Replacements in a minibinder against a Nocardia SCP2 domain-containing protein

The target is an SCP2 domain-containing protein from Nocardia, possibly one domain of a longer chain.

Target sequence: MKRSPLATSAFQLILFLIGRRIQWLARHDRGFRYDIREKRLVLQIALRGGRGIRWFEFRDGTVDTQRGWHPRYEAAARGHLGERVTVLTFASAPTAVRIMTSGTGDLGVYLRAIRSKELALDGDFTLFLWFGWLADQLGPRR

Starting binder sequence: EKKRKEEELKEFLEIYKEGKKEVLEDAEEDLEDDDDDDDGEEIIEEIKKFLKEIAKIIAPKFYGLFFN

Computed backbone of the complex, before any changes:
């Protein structure tokens, strides 16, 4: 079964808007830009079953993003990823939309999703806390 | 302040338009991979309608993320 094209479209839209928020912060928030200035990594978002949805590449204080699979990951799909590629795989598009719109911005939402197998993290798991920090930065500024 | 908020909303709507375009392109590519016949056009129109309706709901929320 599948999935609703509407849920997939909502998922894509949410990720697109998150990407523009990250890019906005990198351009306009000196603290955020400073905190990401040394990160060189790719965060890939995917759905269970192998579909790449969108990736975000942090490099030199900027963020690039595009839908689909990151070219480096696609080339190494069977092998080990290059430096610092992390894949977040959601169980389904409706699940992903629910998790991302839960509204708390709380690391606990992501931890519960991982425990319940609704979200899987593959790659450099030392970045898990950094992803939690990043998610916290996307919410309203205080 | 009211004028500034109107300009911020306009900027967000331009960003939202870009997102809609990308979402529709992705949906069209997905349907080409599948069977991609007459059903594909109905699905695309349903997605366009959905995107118009949710803009009224989510634009205020995302506006707060960008311009708070």
């Amino acid at each position: 079964m599948k999935r609703s094209p509407l849920a997939t479209s909502a998922f894509q839209l949410i990720l697109f808007l998150i990407g523009r928020r990250i890019q906005w912060l990198a351009r306009h928030d000196r603290g955020f830009r400073y905190d990401i200035r040394e990160k060189r990594l790719v965060l890939q978002i995917a759905l269970r079953g192998g579909r790449g949805i969108r990736w975000f590449e942090f490099r030199d204080g900027t963020v690039d993003t595009q839908r689909g699979w990151h070219p480096r990951y696609e080339a190494a799909a069977r092998g080990h990823l290059g430096e610092r590629v992390t894949v977040l795989t959601f169980a389904s598009a409706p699940t992903a939309v629910r998790i991302m719109t839960s509204g708390t911005g709380d690391l606990g939402v992501y931890l519960r999703a991982i425990r319940s197998k609704e979200l899987a993290l593959d790659g450099d798991f030392t970045l898990f806390l950094w992803f939690g920090w990043l998610a916290d930065q996307l919410g309203p500024r205080r | 302040e009211k004028k500034r908020k109107e300009e911020e909303l306009k900027e967000f709507l331009e960003i939202y338009k870009e997102g809609k375009k990308e979402v529709l392109e992705d949906a069209e590519e997905d349907l080409e991979d599948d069977d991609d016949d007459d059903d594909g056009e109905e699905i695309i129109e349903e997605i366009k309608k959905f995107l118009k309706e949710i803009a009224k709901i989510i634009a205020p929320k995302f506006y707060g993320l960008f311009f708070n």

Every complex described here is a computed model, and every binding outcome is a prediction drawn from those models rather than a measurement.

Trial 1 makes F62→M in the binder's second helix. The starting design has no reliable placement on the target, so F62 has no known partners. Predicted affinity is about level, and the start remains the incumbent. The variant cannot be placed either, so the exchange of a ring for a flexible chain says little about this position.

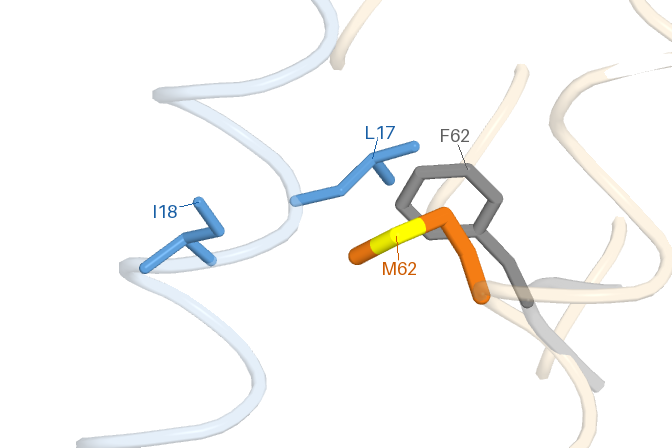
F62→M near target L17 and I18, with the old side chain gray, the new one orange and target residues blue. Dashes in these pictures mark polar contacts in a single prediction; the text follows the consensus of the predictions, so the two can differ.

Trial 2 makes V23→I in the first helix, where the valine's contacts are likewise undefined. The calculation disfavors it. The model stays uncertain, leaving no contacts to explain the cost of the extra carbon.

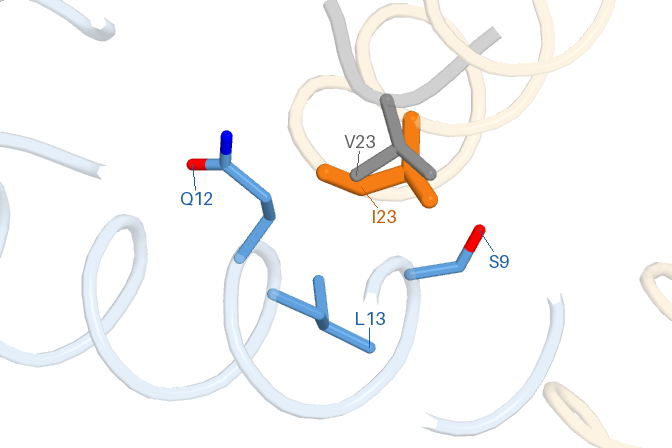
V23→I beside target S9, Q12 and L13.

Trial 3 puts two bulky hydrophobic residues into the first helix, G19→L/E22→W, at positions with no established contacts. The pair scores below the incumbent. There is still no trustworthy complex, and the loss cannot be assigned to either replacement.

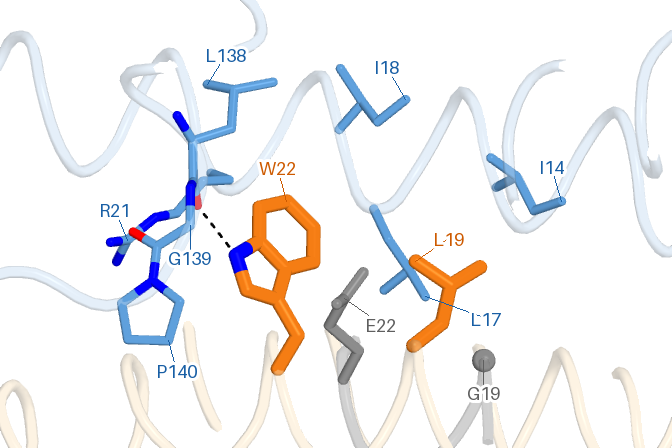
G19→L/E22→W, with the old binder overlaid on the new pose, near target I14, L17, I18, R21 and L138 to P140.

Trial 4 makes D36→G in the acidic loop between the binder's helices, where the aspartate has no defined partner. This is a predicted gain, and the variant becomes the incumbent. The binder now has a discernible position on the target, although G36 makes no lasting contact. The benefit is probably indirect: glycine may ease the turn or reduce repulsion within a run of aspartates.

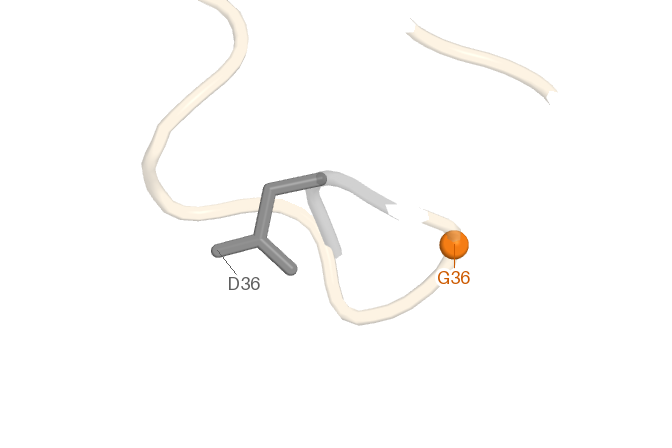
D36→G, with the old binder overlaid on the new pose and no target residue close enough to draw.

Trial 5 makes Y63→L/F67→D, at the end of the second helix and in the tail beyond it. Neither aromatic residue holds a steady contact with the target. Predicted affinity rises sharply, and both replacements carry forward. L63 only grazes target P140 and D67 has no stable partner, but the interface shifts elsewhere. Binder F12 and I15 take over target L17 from binder Y16, binder L51 meets target S9, and binder D26 loses its packing and hydrogen bond with target Q12. Removing the two rings may let the helices settle differently, though neither replacement is tested alone.

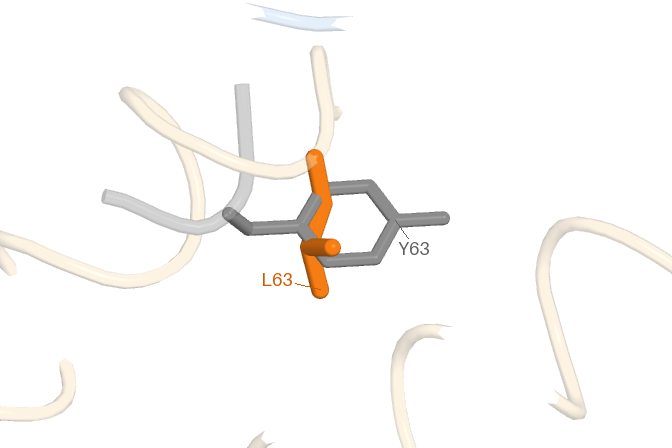
Y63→L, with the old binder overlaid on the new pose and no target residue within drawing range.

Trial 6 makes I15→L/F50→I, one in each helix. Binder I15 lies against target L17 and R20, while F50 covers target L6 and A10. The result is a large predicted loss. Of those partners, L15 keeps only R20 and I50 only L6. Binder L51 also leaves target A10, and binder I54 gains target L13. Poorer packing is a plausible cause, but the two replacements cannot be separated.

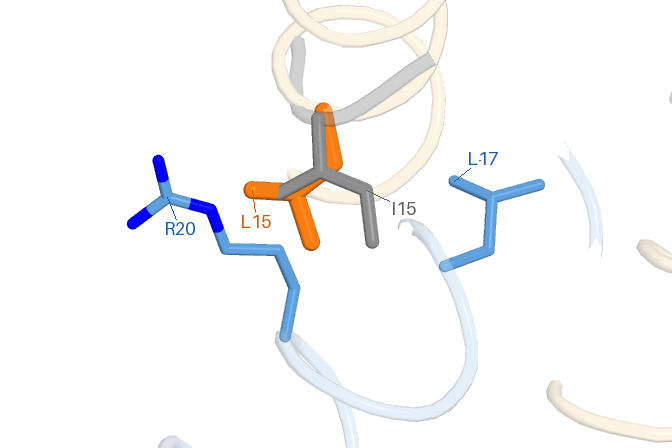
I15→L beside target L17 and R20.

Trial 7 makes E8→D/F12→Y/K61→E/L63→E. In the first helix, E8 brushes target R21 and W24, and F12 rests on target L17. In the second, K61 lies on target T101 and hydrogen bonds to the backbone of target G103, while L63 skims target P140. The variant is far inferior by the score and no longer has a reliable placement. Glutamate could not donate the lysine's hydrogen bond, and the tyrosine brings a hydroxyl near a nonpolar partner, but any of the four replacements could contribute.

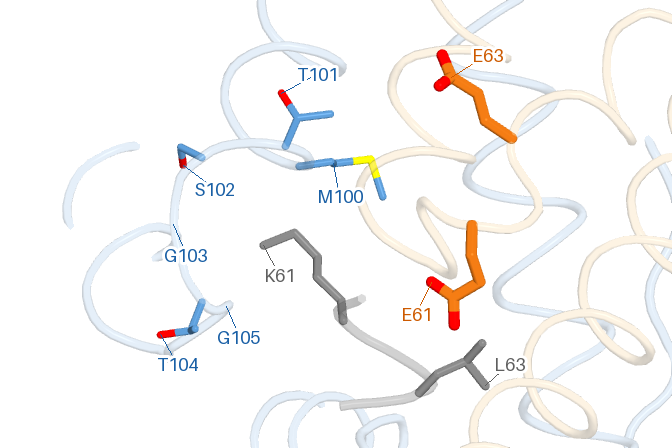
K61→E/L63→E, with the variant overlaid on the earlier design's pose, near target M100 to G105.

Trial 8 makes E1→S/I15→V/D26→N/F50→V. The terminal E1 has no steady partner, I15 touches target L17 and R20, D26 packs and forms a salt bridge with target R67, and F50 touches target L6 and A10. The calculation favors this set, and all four enter the incumbent. V15 now meets target F16 and R20, V50 keeps target L6, N26 only brushes target Q12 and R67, and S1 remains free. Binder I47 gains target S9 and I54 gains target L13, while L51 leaves target A10.

The small valines may let the helices seat better, although no replacement can be credited alone. Trial 6 also gives up the contacts of position 15 with target L17 and position 50 with target A10, so those losses alone do not explain its result.

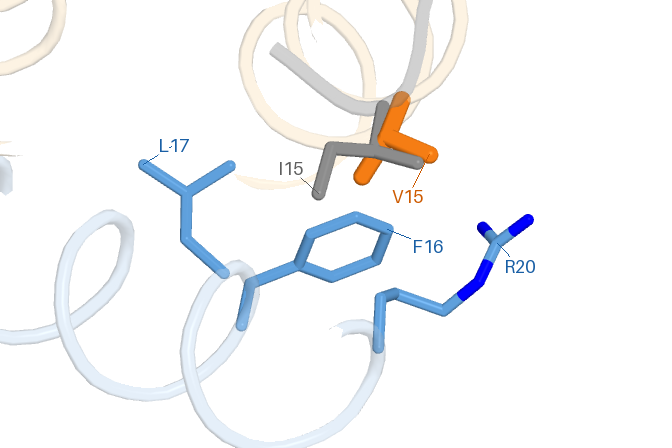
I15→V among target F16, L17 and R20.

Trial 9 makes F12→Y/E29→T/D30→L/E42→N. F12 sits on target L17, and at the far end of the same helix E29 and D30 form salt bridges with target R67 and R51, respectively. E42, in the second helix, has no regular partner. Predicted affinity falls. Y12 still touches L17, but T29, L30 and N42 hold no steady contacts. Binder E22 picks up a salt bridge with target R67, apparently without making up the difference. The likeliest cost is the removal of acids facing the arginines on the target's strands.

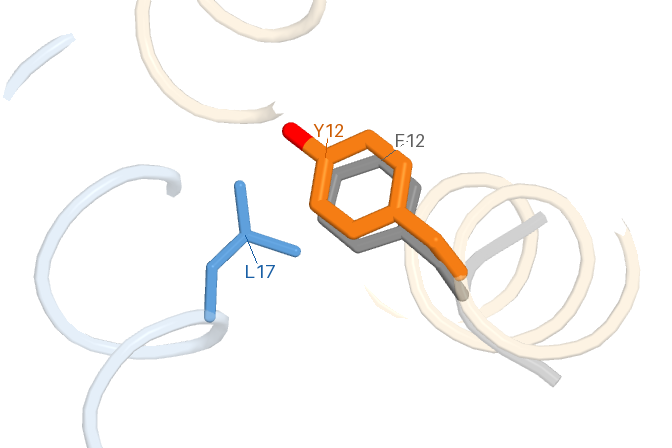
F12→Y against target L17.

Trial 10 makes E25→A/E46→K. E25, in the first helix, has no persistent contact, and E46, in the second, lies against target L6. The pair scores below the incumbent. K46 keeps L6, binder E8 gains a salt bridge with target R21, and binder E11 packs against target W24, while binder I47 loses target S9. These contacts do not clearly explain the loss. A less negative binder may simply suit this arginine-rich surface less well.

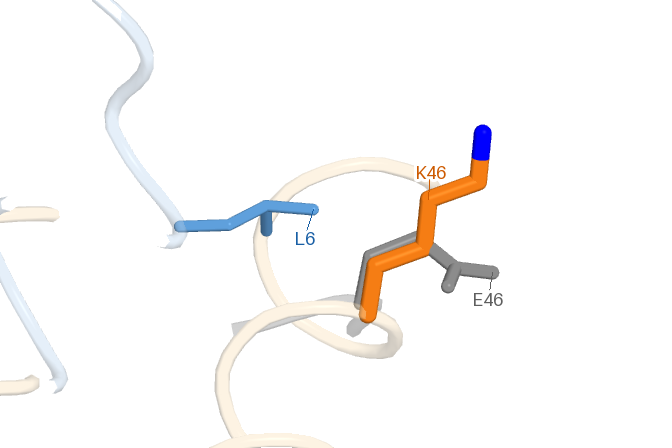
E46→K next to target L6.

Trial 11 makes Y16→N/E29→I in the first helix. Y16 packs against target L13, and E29 pairs with target R67. Predicted affinity drops steeply, and the complex becomes too uncertain to read. The variant gives up both a broad ring over a leucine and a charge pair. Since E29 is also replaced in the milder loss of trial 9, Y16 may be the more important residue, but the accompanying replacements differ.

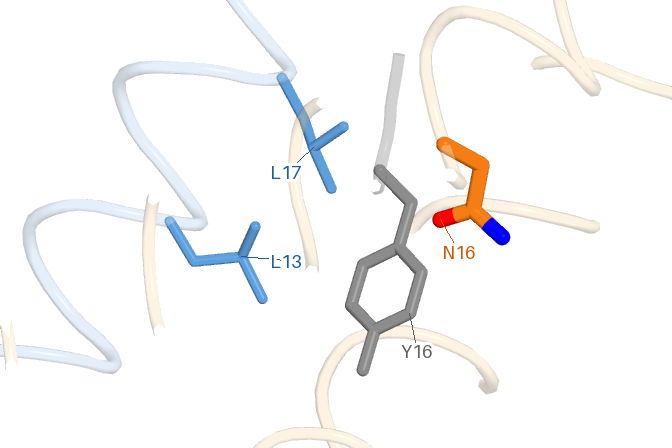
Y16→N near target L13 and L17.

Trial 12 makes F62→L alone. In the incumbent, F62 nestles among target L17, I18, R21 and L138, and its backbone hydrogen bonds to R21. The calculation disfavors leucine. L62 keeps the hydrogen bond and the three aliphatic partners but no longer packs against R21. The ring probably covers this patch, including the arginine's nonpolar stem, more fully.

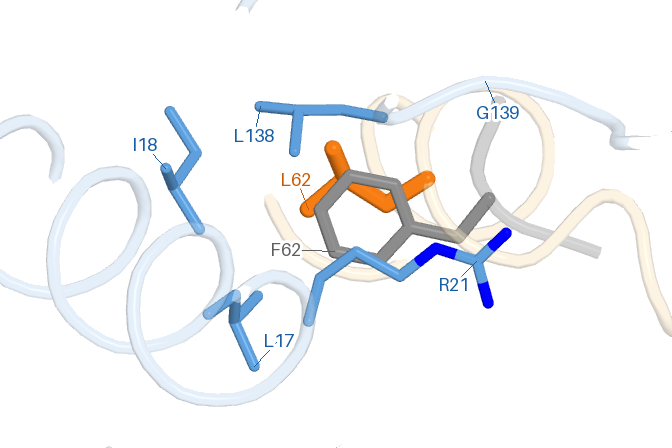
F62→L among target L17, I18, R21, L138 and G139.

Trial 13 makes E8→D/E18→Q/D30→R/E46→Y. E8 has no steady contact in this incumbent. E18 lies on target F16 and forms a salt bridge with target R20, D30 pairs with target R51, and E46 touches target L6. A large predicted loss follows, with no dependable placement. The probable cause is electrostatic, since both salt bridges lose their acid and one of those positions now brings an arginine toward an arginine. The individual shares are unknown.

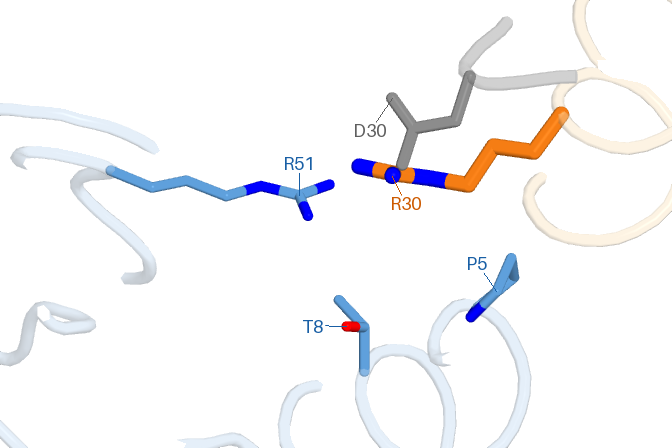
D30→R near target P5, T8 and R51.

Trial 14 makes P60→K/F62→L in the second helix. P60 has no stable partner, and F62 contacts target L17, I18, R21 and L138. The pair scores about even with the incumbent, which stays. K60 finds no steady contact. L62 keeps the backbone hydrogen bond and packs against R21 and L138 but not L17 or I18, and binder I47 loses target S9. The contacts do not explain why leucine is tolerated here and not in trial 12. Removing the proline may let the helix end adjust, so the advantage of phenylalanine seems to depend on context.

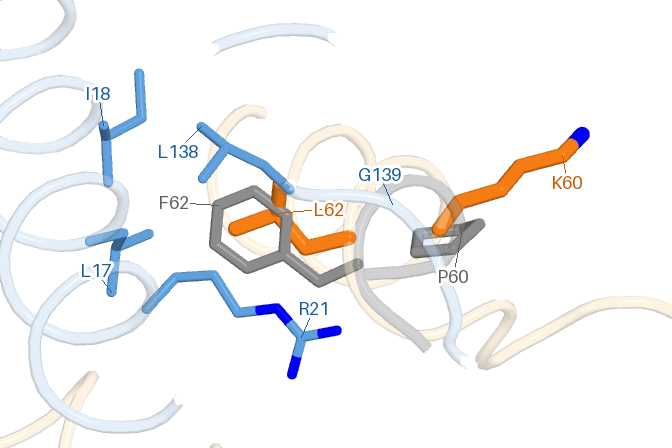
P60→K/F62→L near target L17, I18, R21, L138 and G139.

Trial 15 makes V23→Y/E29→D/E46→I/F62→E. V23 fits among target S9, Q12 and L13, E29 pairs with target R67, E46 touches target L6, and F62 occupies the patch of target L17, I18, R21 and L138. The variant is far inferior by the score and cannot be placed with confidence. Tyrosine may be too large for the valine's space, in keeping with the loss for isoleucine in trial 2. Glutamate at 62 would also put a charge against mostly nonpolar residues. Neither effect is isolated.

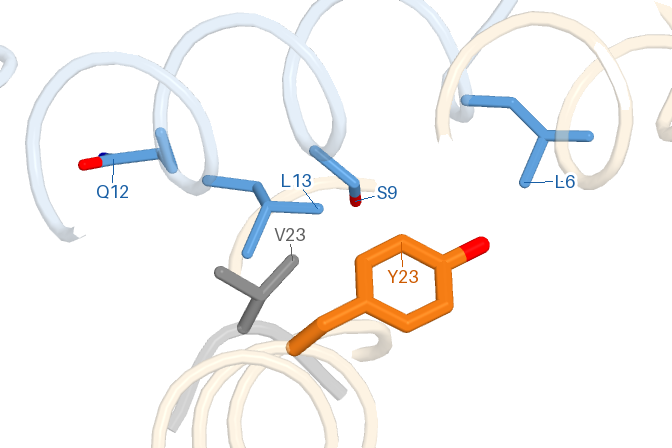
V23→Y beside target L6, S9, Q12 and L13.

Trial 16 makes I47→W in the second helix, where the isoleucine packs against target P5, L6 and S9. Predicted affinity falls sharply. W47 keeps L6 and S9 but loses P5, and binder L51 comes away from target S9. New contacts of binder E8, E11 and D30 with target R21, W24 and R67, respectively, do not compensate. The indole is probably too bulky and disturbs how the helix sits.

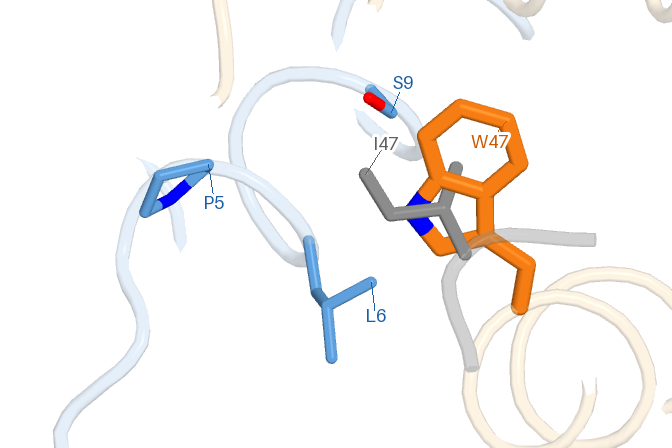
I47→W against target P5, L6 and S9.

Trial 17 makes P60→K alone, replacing a proline with no steady target contact. Predicted affinity is essentially unchanged, and the incumbent stays. K60 has no lasting partner either, which suggests that this position contributes little directly.

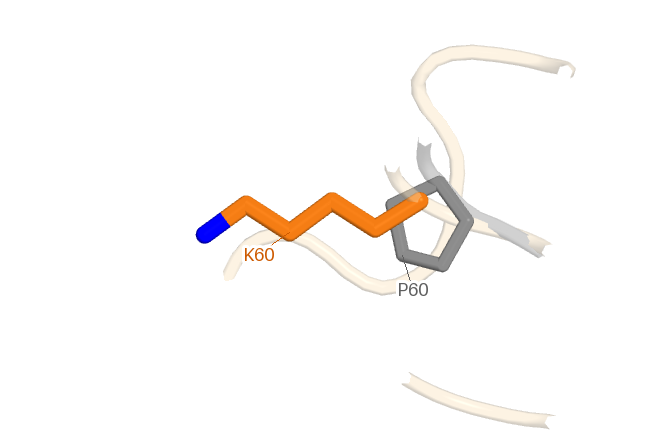
P60→K, with no target residue near enough to draw.

The best design is the one from trial 8, carrying E1→S/I15→V/D26→N/D36→G/F50→V/Y63→L/F67→D. It scores far above the start and has a confidently modeled interface.

Final binder sequence: SKKRKEEELKEFLEVYKEGKKEVLENAEEDLEDDDGDDDGEEIIEEIKKVLKEIAKIIAPKFLGLFDN

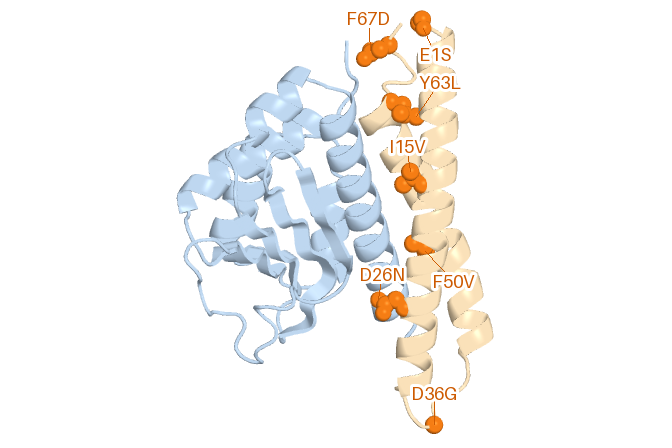
The whole final complex, with the target pale blue, the binder pale orange and side chains that differ from the start as orange spheres.

The predictions favor two binder helices laid along the target's largely nonpolar helical face from P5 to R21. In the first, F12 and Y16 put rings on target L17 and L13, V15 meets target F16 and R20, and V23 fits against target S9, Q12 and L13. In the second, I47, V50, L51, I54 and I58 form an aliphatic ridge over target P5, L6, S9, A10, L13, I14 and L17. F62 covers target L17, I18, R21 and L138, while I57 and K61 rest on target T101. Compact side chains appear best at binder positions 23 and 47, and valine suits 15 and 50 in the combination tried. Position 62 appears to need a sizable hydrophobe, with phenylalanine the safer choice.

Around that core, the models favor acids facing the target's arginines: binder E18 with R20, E22 with R54, E29 with R67 and D30 with R51. The acid at binder position 26 can be spared. Away from the interface, the calculation favors glycine at 36 and the joint replacement of the rings at 63 and 67. It argues against added bulk at 23 or 47 and, on the evidence of combined replacements, against a small polar residue at 16, acids at 61 to 63, and neutralizing or reversing the charges at 18, 29 and 30.